# Changes to a minibinder against polyhydroxyalkanoic acid synthase

The target was polyhydroxyalkanoic acid synthase from Alphaproteobacteria.

Target sequence: MGSPISVDLPHKLGAAEARRRIQNGIGGLDRHLPAGARAEHHWSGERMNLKVVALGQEVSATIDVEETYVRVQVQLPPFLSFFGSTIEGLLRRHGTELLEDRSGGRRSG

Starting binder sequence: SAAMVKALIPVIAIVLSYLMVLNYDIVVGGGDSEEAERARRELFERLTKEVQEEFEKPFEEKLKELEAEAEENN

Computed backbone of the complex, before any changes:
């Protein structure tokens, strides 16, 4: 079992509304995946479980929905585990950008 | 195989970027307006490209090191 990558993202929606938005949006992931890849999800309490299978490999993720934050965890296939710290750094950097965009409304492009 | 791993990078980038954008609406509270939807799409496309580029550079560097060792140095 590899180490998961974890990022906490604060919100002000409350768990019920946050869950509803995640559920409404998660179904669209399949349309963005390349041919031969598929995504499936299910809820276990307040945890959304995502599995993406591509090329015989599995990437899994969870979103734990809490009242004031969501916790996003990603588990990579074992052969990519040496990327764990790099991926965690990218998620933290982009998560910080999302939080700053929330307060400023700024988009860069 | 190296080809399989390289093909997985776009999948991982799409998954990570989609999860970040999905949570953007939760964090920012952007709503359902056309402007919010357009902003989410633009953010998704930008993040996917950036994440893919950030993964490919260090991944290709590491992959070349591993393959060179496995191929006994040509």
């Amino acid at each position: 079992m590899g180490s998961p990558i974890s990022v906490d993202l604060p919100h002000k929606l409350g768990a019920a509304e946050a869950r509803r938005r995640i559920q409404n949006g998660i179904g669209g992931l399949d349309r963005h995946l390349p041919a031969g890849a598929r995504a499936e999800h299910h809820w276990s309490g307040e945890r959304m479980n995502l599995k993406v299978v591509a090329l015989g490999q599995e990437v899994s993720a969870t979103i734990d929905v809490e009242e004031t934050y969501v916790r996003v965890q990603v588990q990579l296939p074992p052969f990519l585990s040496f990327f764990g710290s790099t991926i965690e750094g990218l998620l933290r950097r982009h998560g910080t950008e999302l939080l700053e965009d929330r307060s400023g409304g700024r988009r860069s492009g | 195989s190296a080809a399989m791993v390289k093909a997985l990078i776009p999948v991982i980038a799409i998954v990570l970027s989609y999860l970040m954008v999905l949570n953007y609406d939760i964090v920012v509270g952007g709503g359902d307006s056309e402007e919010a939807e357009r902003a989410r799409r633009e953010l998704f496309e930008r993040l996917t490209k950036e994440v893919q580029e950030e993964f490919e550079k260090p991944f290709e560097e590491k992959l070349k090191e591993l393959e060179a060792e496995a191929e006994e140095n040509n």

Every structure and outcome here reflects a computed view of the interface rather than a laboratory measurement.

## Trial 1: I26F

The starting binder served as the current lead. Its I26, late in helix 1, nestled among target H11, L13, A18, R21 and I22. The prediction for I26F was impaired binding, and the change was dropped. The variant could not be placed reliably, so one can only suspect that the ring was too bulky for this pocket.

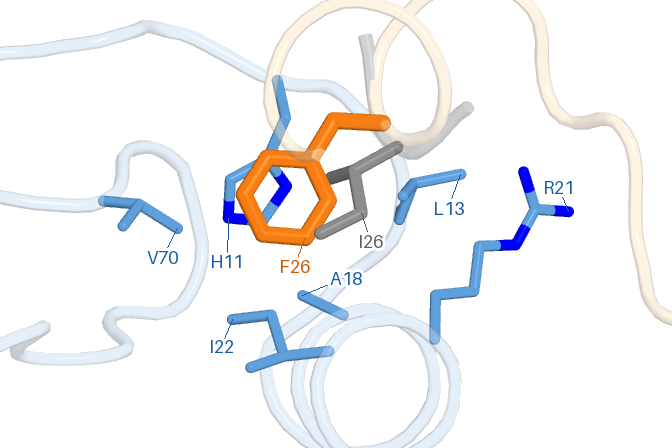
Binder I26F, with the old side chain in gray, the new one in orange, and target residues including H11, L13 and I22 in blue. These views use one predicted model apiece and draw its polar contacts as dashes; a bond that most other predictions lack is treated as absent in the text.

## Trial 2: L16K

Binder L16, midway along helix 1, touched target V74 and L91. With L16K, the binder was predicted to bind more loosely than the current lead, so leucine stayed. No dependable bound structure emerged. Burying a charge among nonpolar side chains was the likely cost.

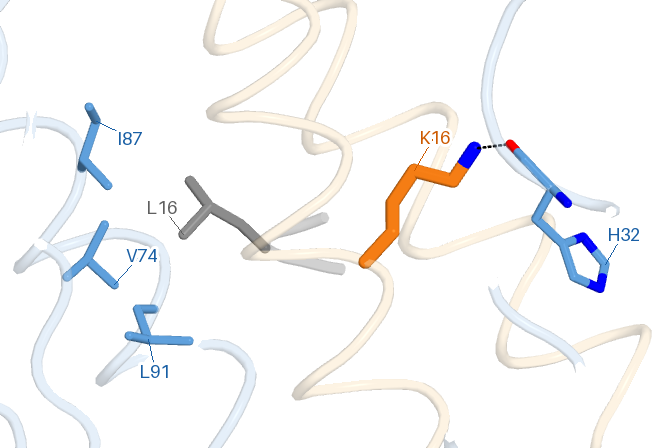
Binder L16K with target V74, I87 and L91.

## Trial 3: V15L

Next door, binder V15 rested on target V52. For the binder carrying V15L, modelled association was on par with the current lead, and valine was retained. Leucine additionally reached target L50, V59 and A61. These strands apparently had room for a larger side chain without rewarding it.

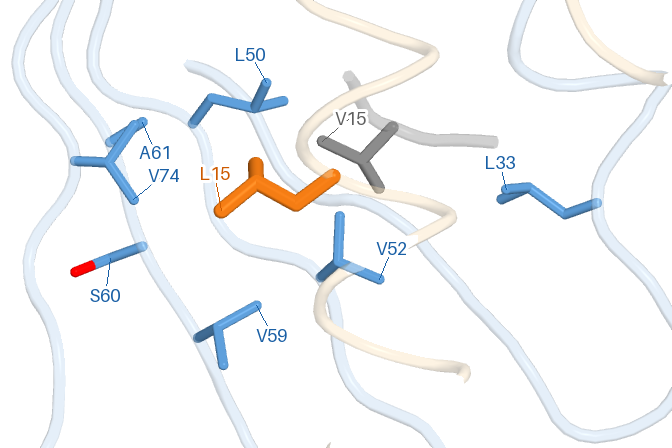
Binder V15L with target L50, V52, V59 and A61.

## Trial 4: Y18Q

Binder Y18, in helix 1, lay against target G25, G28, L29 and H32 and hydrogen-bonded to the G25 backbone. Y18Q yielded a binder expected to grip about as firmly as the current lead, and was not kept. Glutamine preserved the hydrogen bond and the L29 contact, suggesting that the ring's broader packing offered little net benefit.

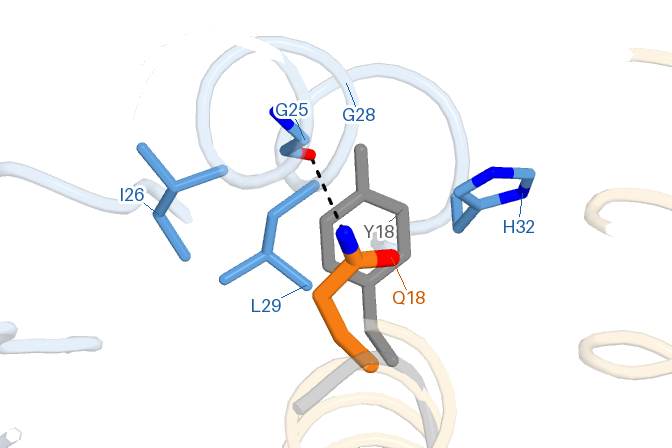
Binder Y18Q with target G25, L29 and H32.

## Trial 5: A7P

Binder A7, early in helix 1, only grazed target L55. The prediction for A7P was essentially unaltered binding, so alanine stayed. The binder shifted, bringing its P7, P10 and V11 against target L55, while its L8 lost target L55 and F79. Gains and losses may have cancelled.

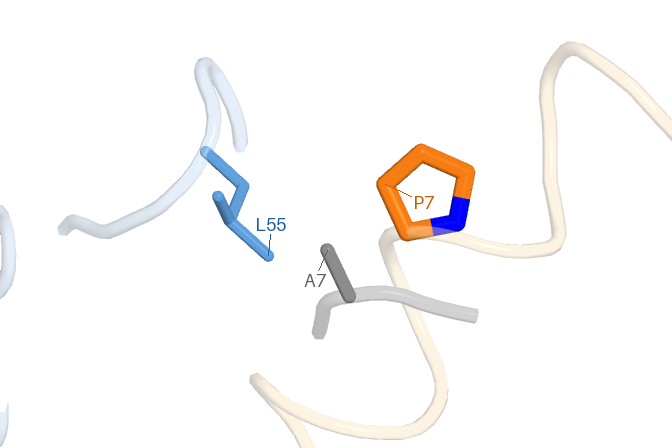
Binder A7P beside target L55.

## Trial 6: F44I

In helix 2, binder F44 leaned on target H32. With F44I, the binder was predicted to bind much like the current lead, which stood. Isoleucine touched the same histidine, so that contact did not seem to need an aromatic ring.

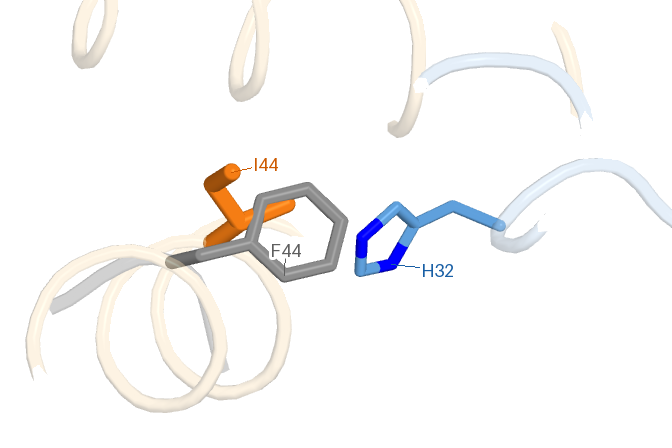
Binder F44I beside target H32.

## Trial 7: Y18E and F55L

This trial replaced binder Y18, with its hydrogen bond to target G25, and binder F55, which met target I87 from helix 2. For the binder carrying Y18E and F55L, modelled association was strongly favored, and it became the current lead.

Binder E18 kept only the contact with target L29. Binder L55 touched target F83 as well as I87, and binder V5, I9 and I12 also closed onto F83. Better burial of that ring plausibly helped, although neither change was tested alone.

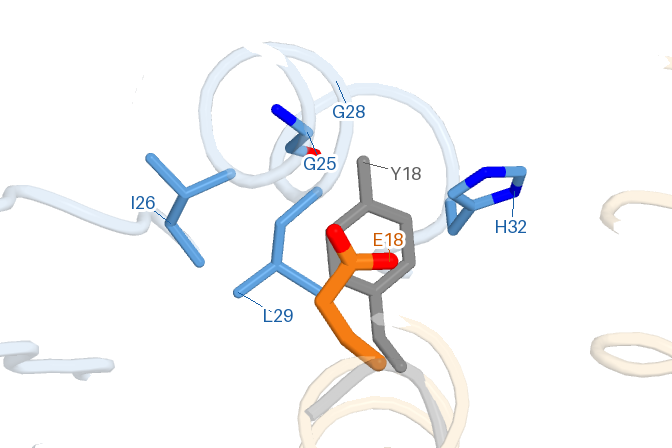
Binder Y18E with target G25, L29 and H32.

## Trial 8: E18Y and G30A

Binder E18 touched target L29, while G30, in the binder's loop, had no lasting target contact. E18Y with G30A yielded a binder expected to grip far less firmly than the current lead, and both were discarded.

Tyrosine recovered its former contacts and the alanine backbone hydrogen-bonded to target R21, but binder L19 lost target I63, and binder M20 lost target L90 and a backbone hydrogen bond to H94. This hinted that E18 mattered in trial 7, though losing a flexible loop glycine could also have been responsible.

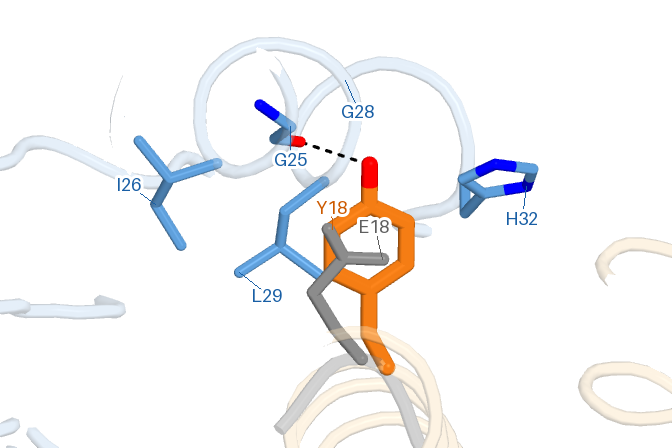
Binder E18Y with target G25, G28, L29 and H32.

## Trial 9: L8H and D25P

In helix 1, binder L8 sat among target A54, L55, Q57 and F79, and the backbone of binder D25 hydrogen-bonded to target R21. The prediction for L8H with D25P was impaired binding, so the current lead stood.

Histidine kept those neighbors, adding target L80 and a hydrogen bond to the A54 backbone, while proline preserved the bond to R21. Partly burying a polar ring, or straining the helix with proline, may have outweighed the additions.

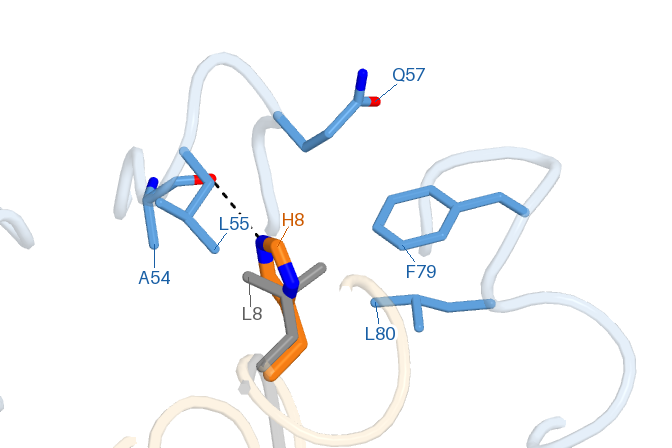
Binder L8H with target A54, L55, Q57, F79 and L80.

## Trial 10: L8F and L22E

Binder L8, beside target A54 and F79, was changed together with L22, which touched target I22 and G25 farther along helix 1. With L8F and L22E, the binder was predicted to bind far more loosely than the current lead, and neither was kept.

Phenylalanine added target V59 and L80, whereas glutamate merely brushed target I22, G25 and I26. A charge on this nonpolar patch was a likely liability, though crowding by phenylalanine could not be excluded.

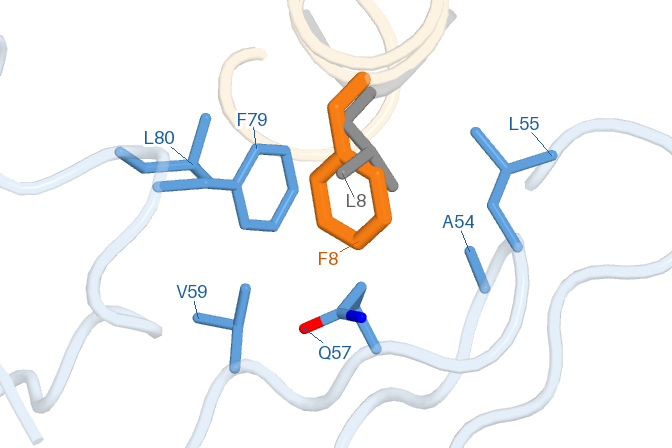
Binder L8F with target A54, V59, F79 and L80.

## Trial 11: L22Q and V51I

Binder L22 covered target I22 and G25, and binder V51, in helix 2, met target L90. For the binder carrying L22Q and V51I, modelled association was strongly disfavored relative to the current lead, and both were dropped.

Isoleucine still met L90, and glutamine lay against target I22 and I26. Both polar replacements of binder L22 had now accompanied large losses, suggesting a need for a nonpolar side chain, although neither was isolated.

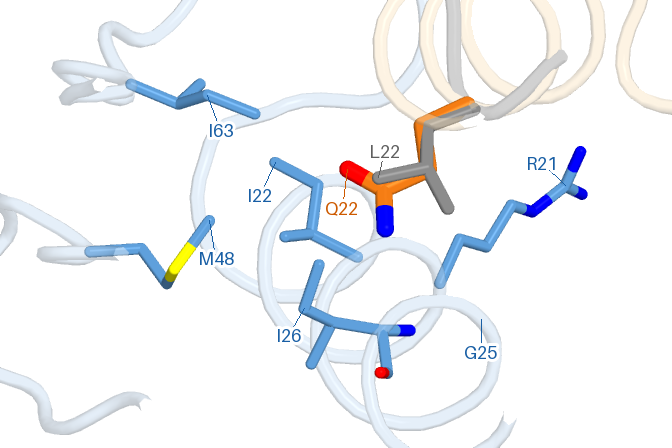
Binder L22Q with target I22, G25 and I26.

## Trial 12: D25E and V27A

Near the end of helix 1, binder D25 bonded through its backbone to target R21, and binder V27 touched target L98 and R102. D25E with V27A yielded a binder expected to grip less firmly than the current lead, which remained in place.

The backbone bond survived, while alanine exchanged valine's partners for target L99. Reduced nonpolar packing was a plausible cause, but the two effects could not be separated.

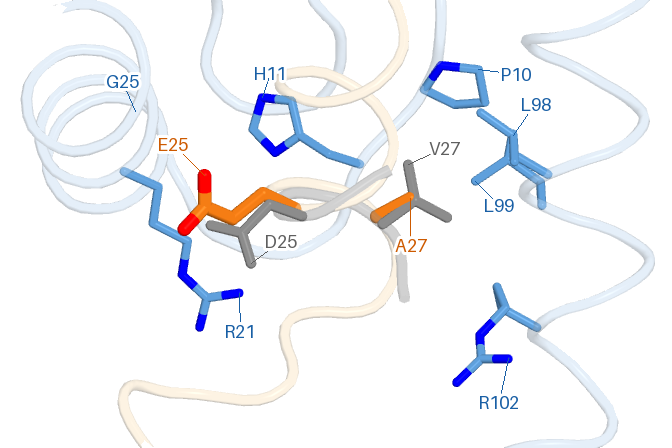
Binder V27A and D25E with target R21, L98, L99 and R102.

## Trial 13: N23Y

Binder N23, in helix 1, touched only target L9. The prediction for N23Y was improved binding, and this variant became the current lead.

Tyrosine kept L9, extended to target P10, V70, G95 and L98, and hydrogen-bonded to the P10 backbone. It probably filled a largely nonpolar hollow that asparagine had left open, while finding a partner for its hydroxyl.

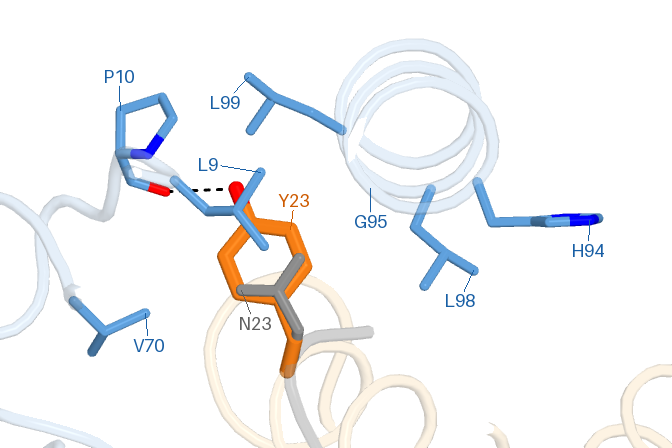
Binder N23Y with target L9, P10, V70, G95 and L98.

## Trial 14: P58T and F59H

In helix 2, binder P58 touched target F83 and T86, and binder F59 touched F83. With P58T and F59H, the binder was predicted to bind more tightly and became the current lead.

Both new residues kept those contacts and reached target F82, and threonine hydrogen-bonded to T86. The wider coverage, the new bond or removal of a helical proline could each have helped, so the credit belonged to the pair.

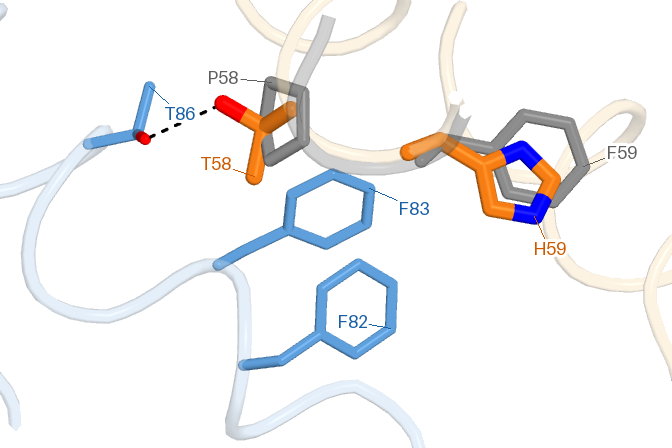
Binder P58T and F59H with target F82, F83 and T86.

## Trial 15: M20I

Binder M20, in helix 1, rested against target L91 and H94. For the binder carrying M20I, modelled association was on par with the current lead, so methionine stayed. Isoleucine met the same partners, suggesting that either nonpolar shape sufficed.

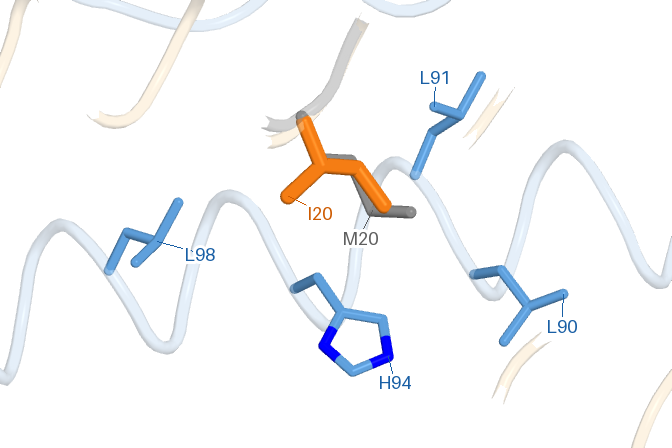
Binder M20I with target L90, L91, H94 and L98.

## Trial 16: Y24W

One helical turn along, binder Y24 lay on target L98. Y24W yielded a binder expected to grip about as firmly as the current lead, and was not adopted. Tryptophan also lay on L98, its larger ring apparently finding nothing more to cover.

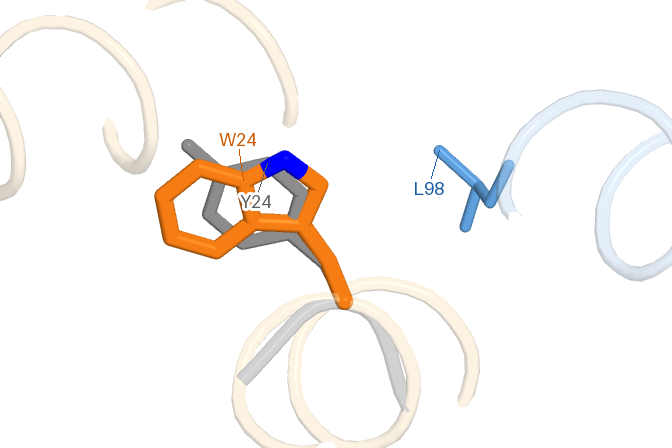
Binder Y24W beside target L98.

## The design carrying Y18E, N23Y, F55L, P58T and F59H

The variant from trial 14 ranked best overall, with a confidently modelled interface and far better predicted binding than the start.

Final binder sequence: SAAMVKALIPVIAIVLSELMVLYYDIVVGGGDSEEAERARRELFERLTKEVQEELEKTHEEKLKELEAEAEENN

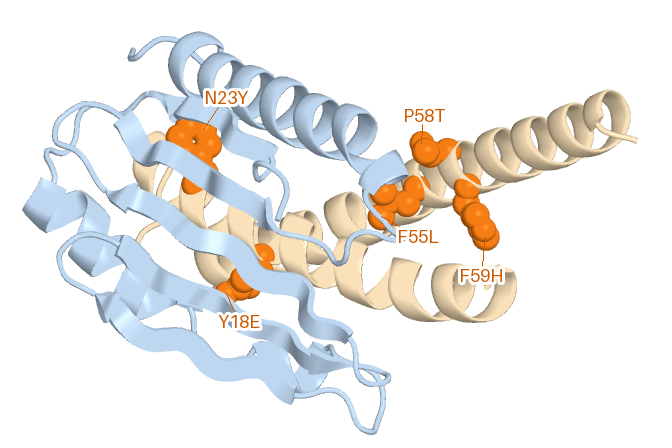
The final complex, with the target in pale blue, the binder in pale orange, and side chains that differ from the start as orange spheres.

## What this target wants from a binder

The predictions favored a largely nonpolar face on helix 1, carried by binder L8, I12, V15, L16, L19, M20, L22, I26 and V27. They also favored tyrosine at binder position 23, long enough to reach target V70 and able to bond to the target's P10 backbone. Around target F82, F83 and T86, the best design placed binder L55, T58 and H59, with V5, I9 and I12 helping to enclose F83. Binder L55 was favored together with E18, and T58 together with H59.

The predictions argued against lysine at binder position 16 and phenylalanine at 26. Less directly, paired changes argued against polar residues at 22, and against L8H with D25P, D25E with V27A, and E18Y with G30A. Binder positions 15, 20, 24 and 44 each tolerated another hydrophobic side chain. Extra contacts alone were no assurance of better predicted binding: their chemistry apparently had to suit the surface they covered.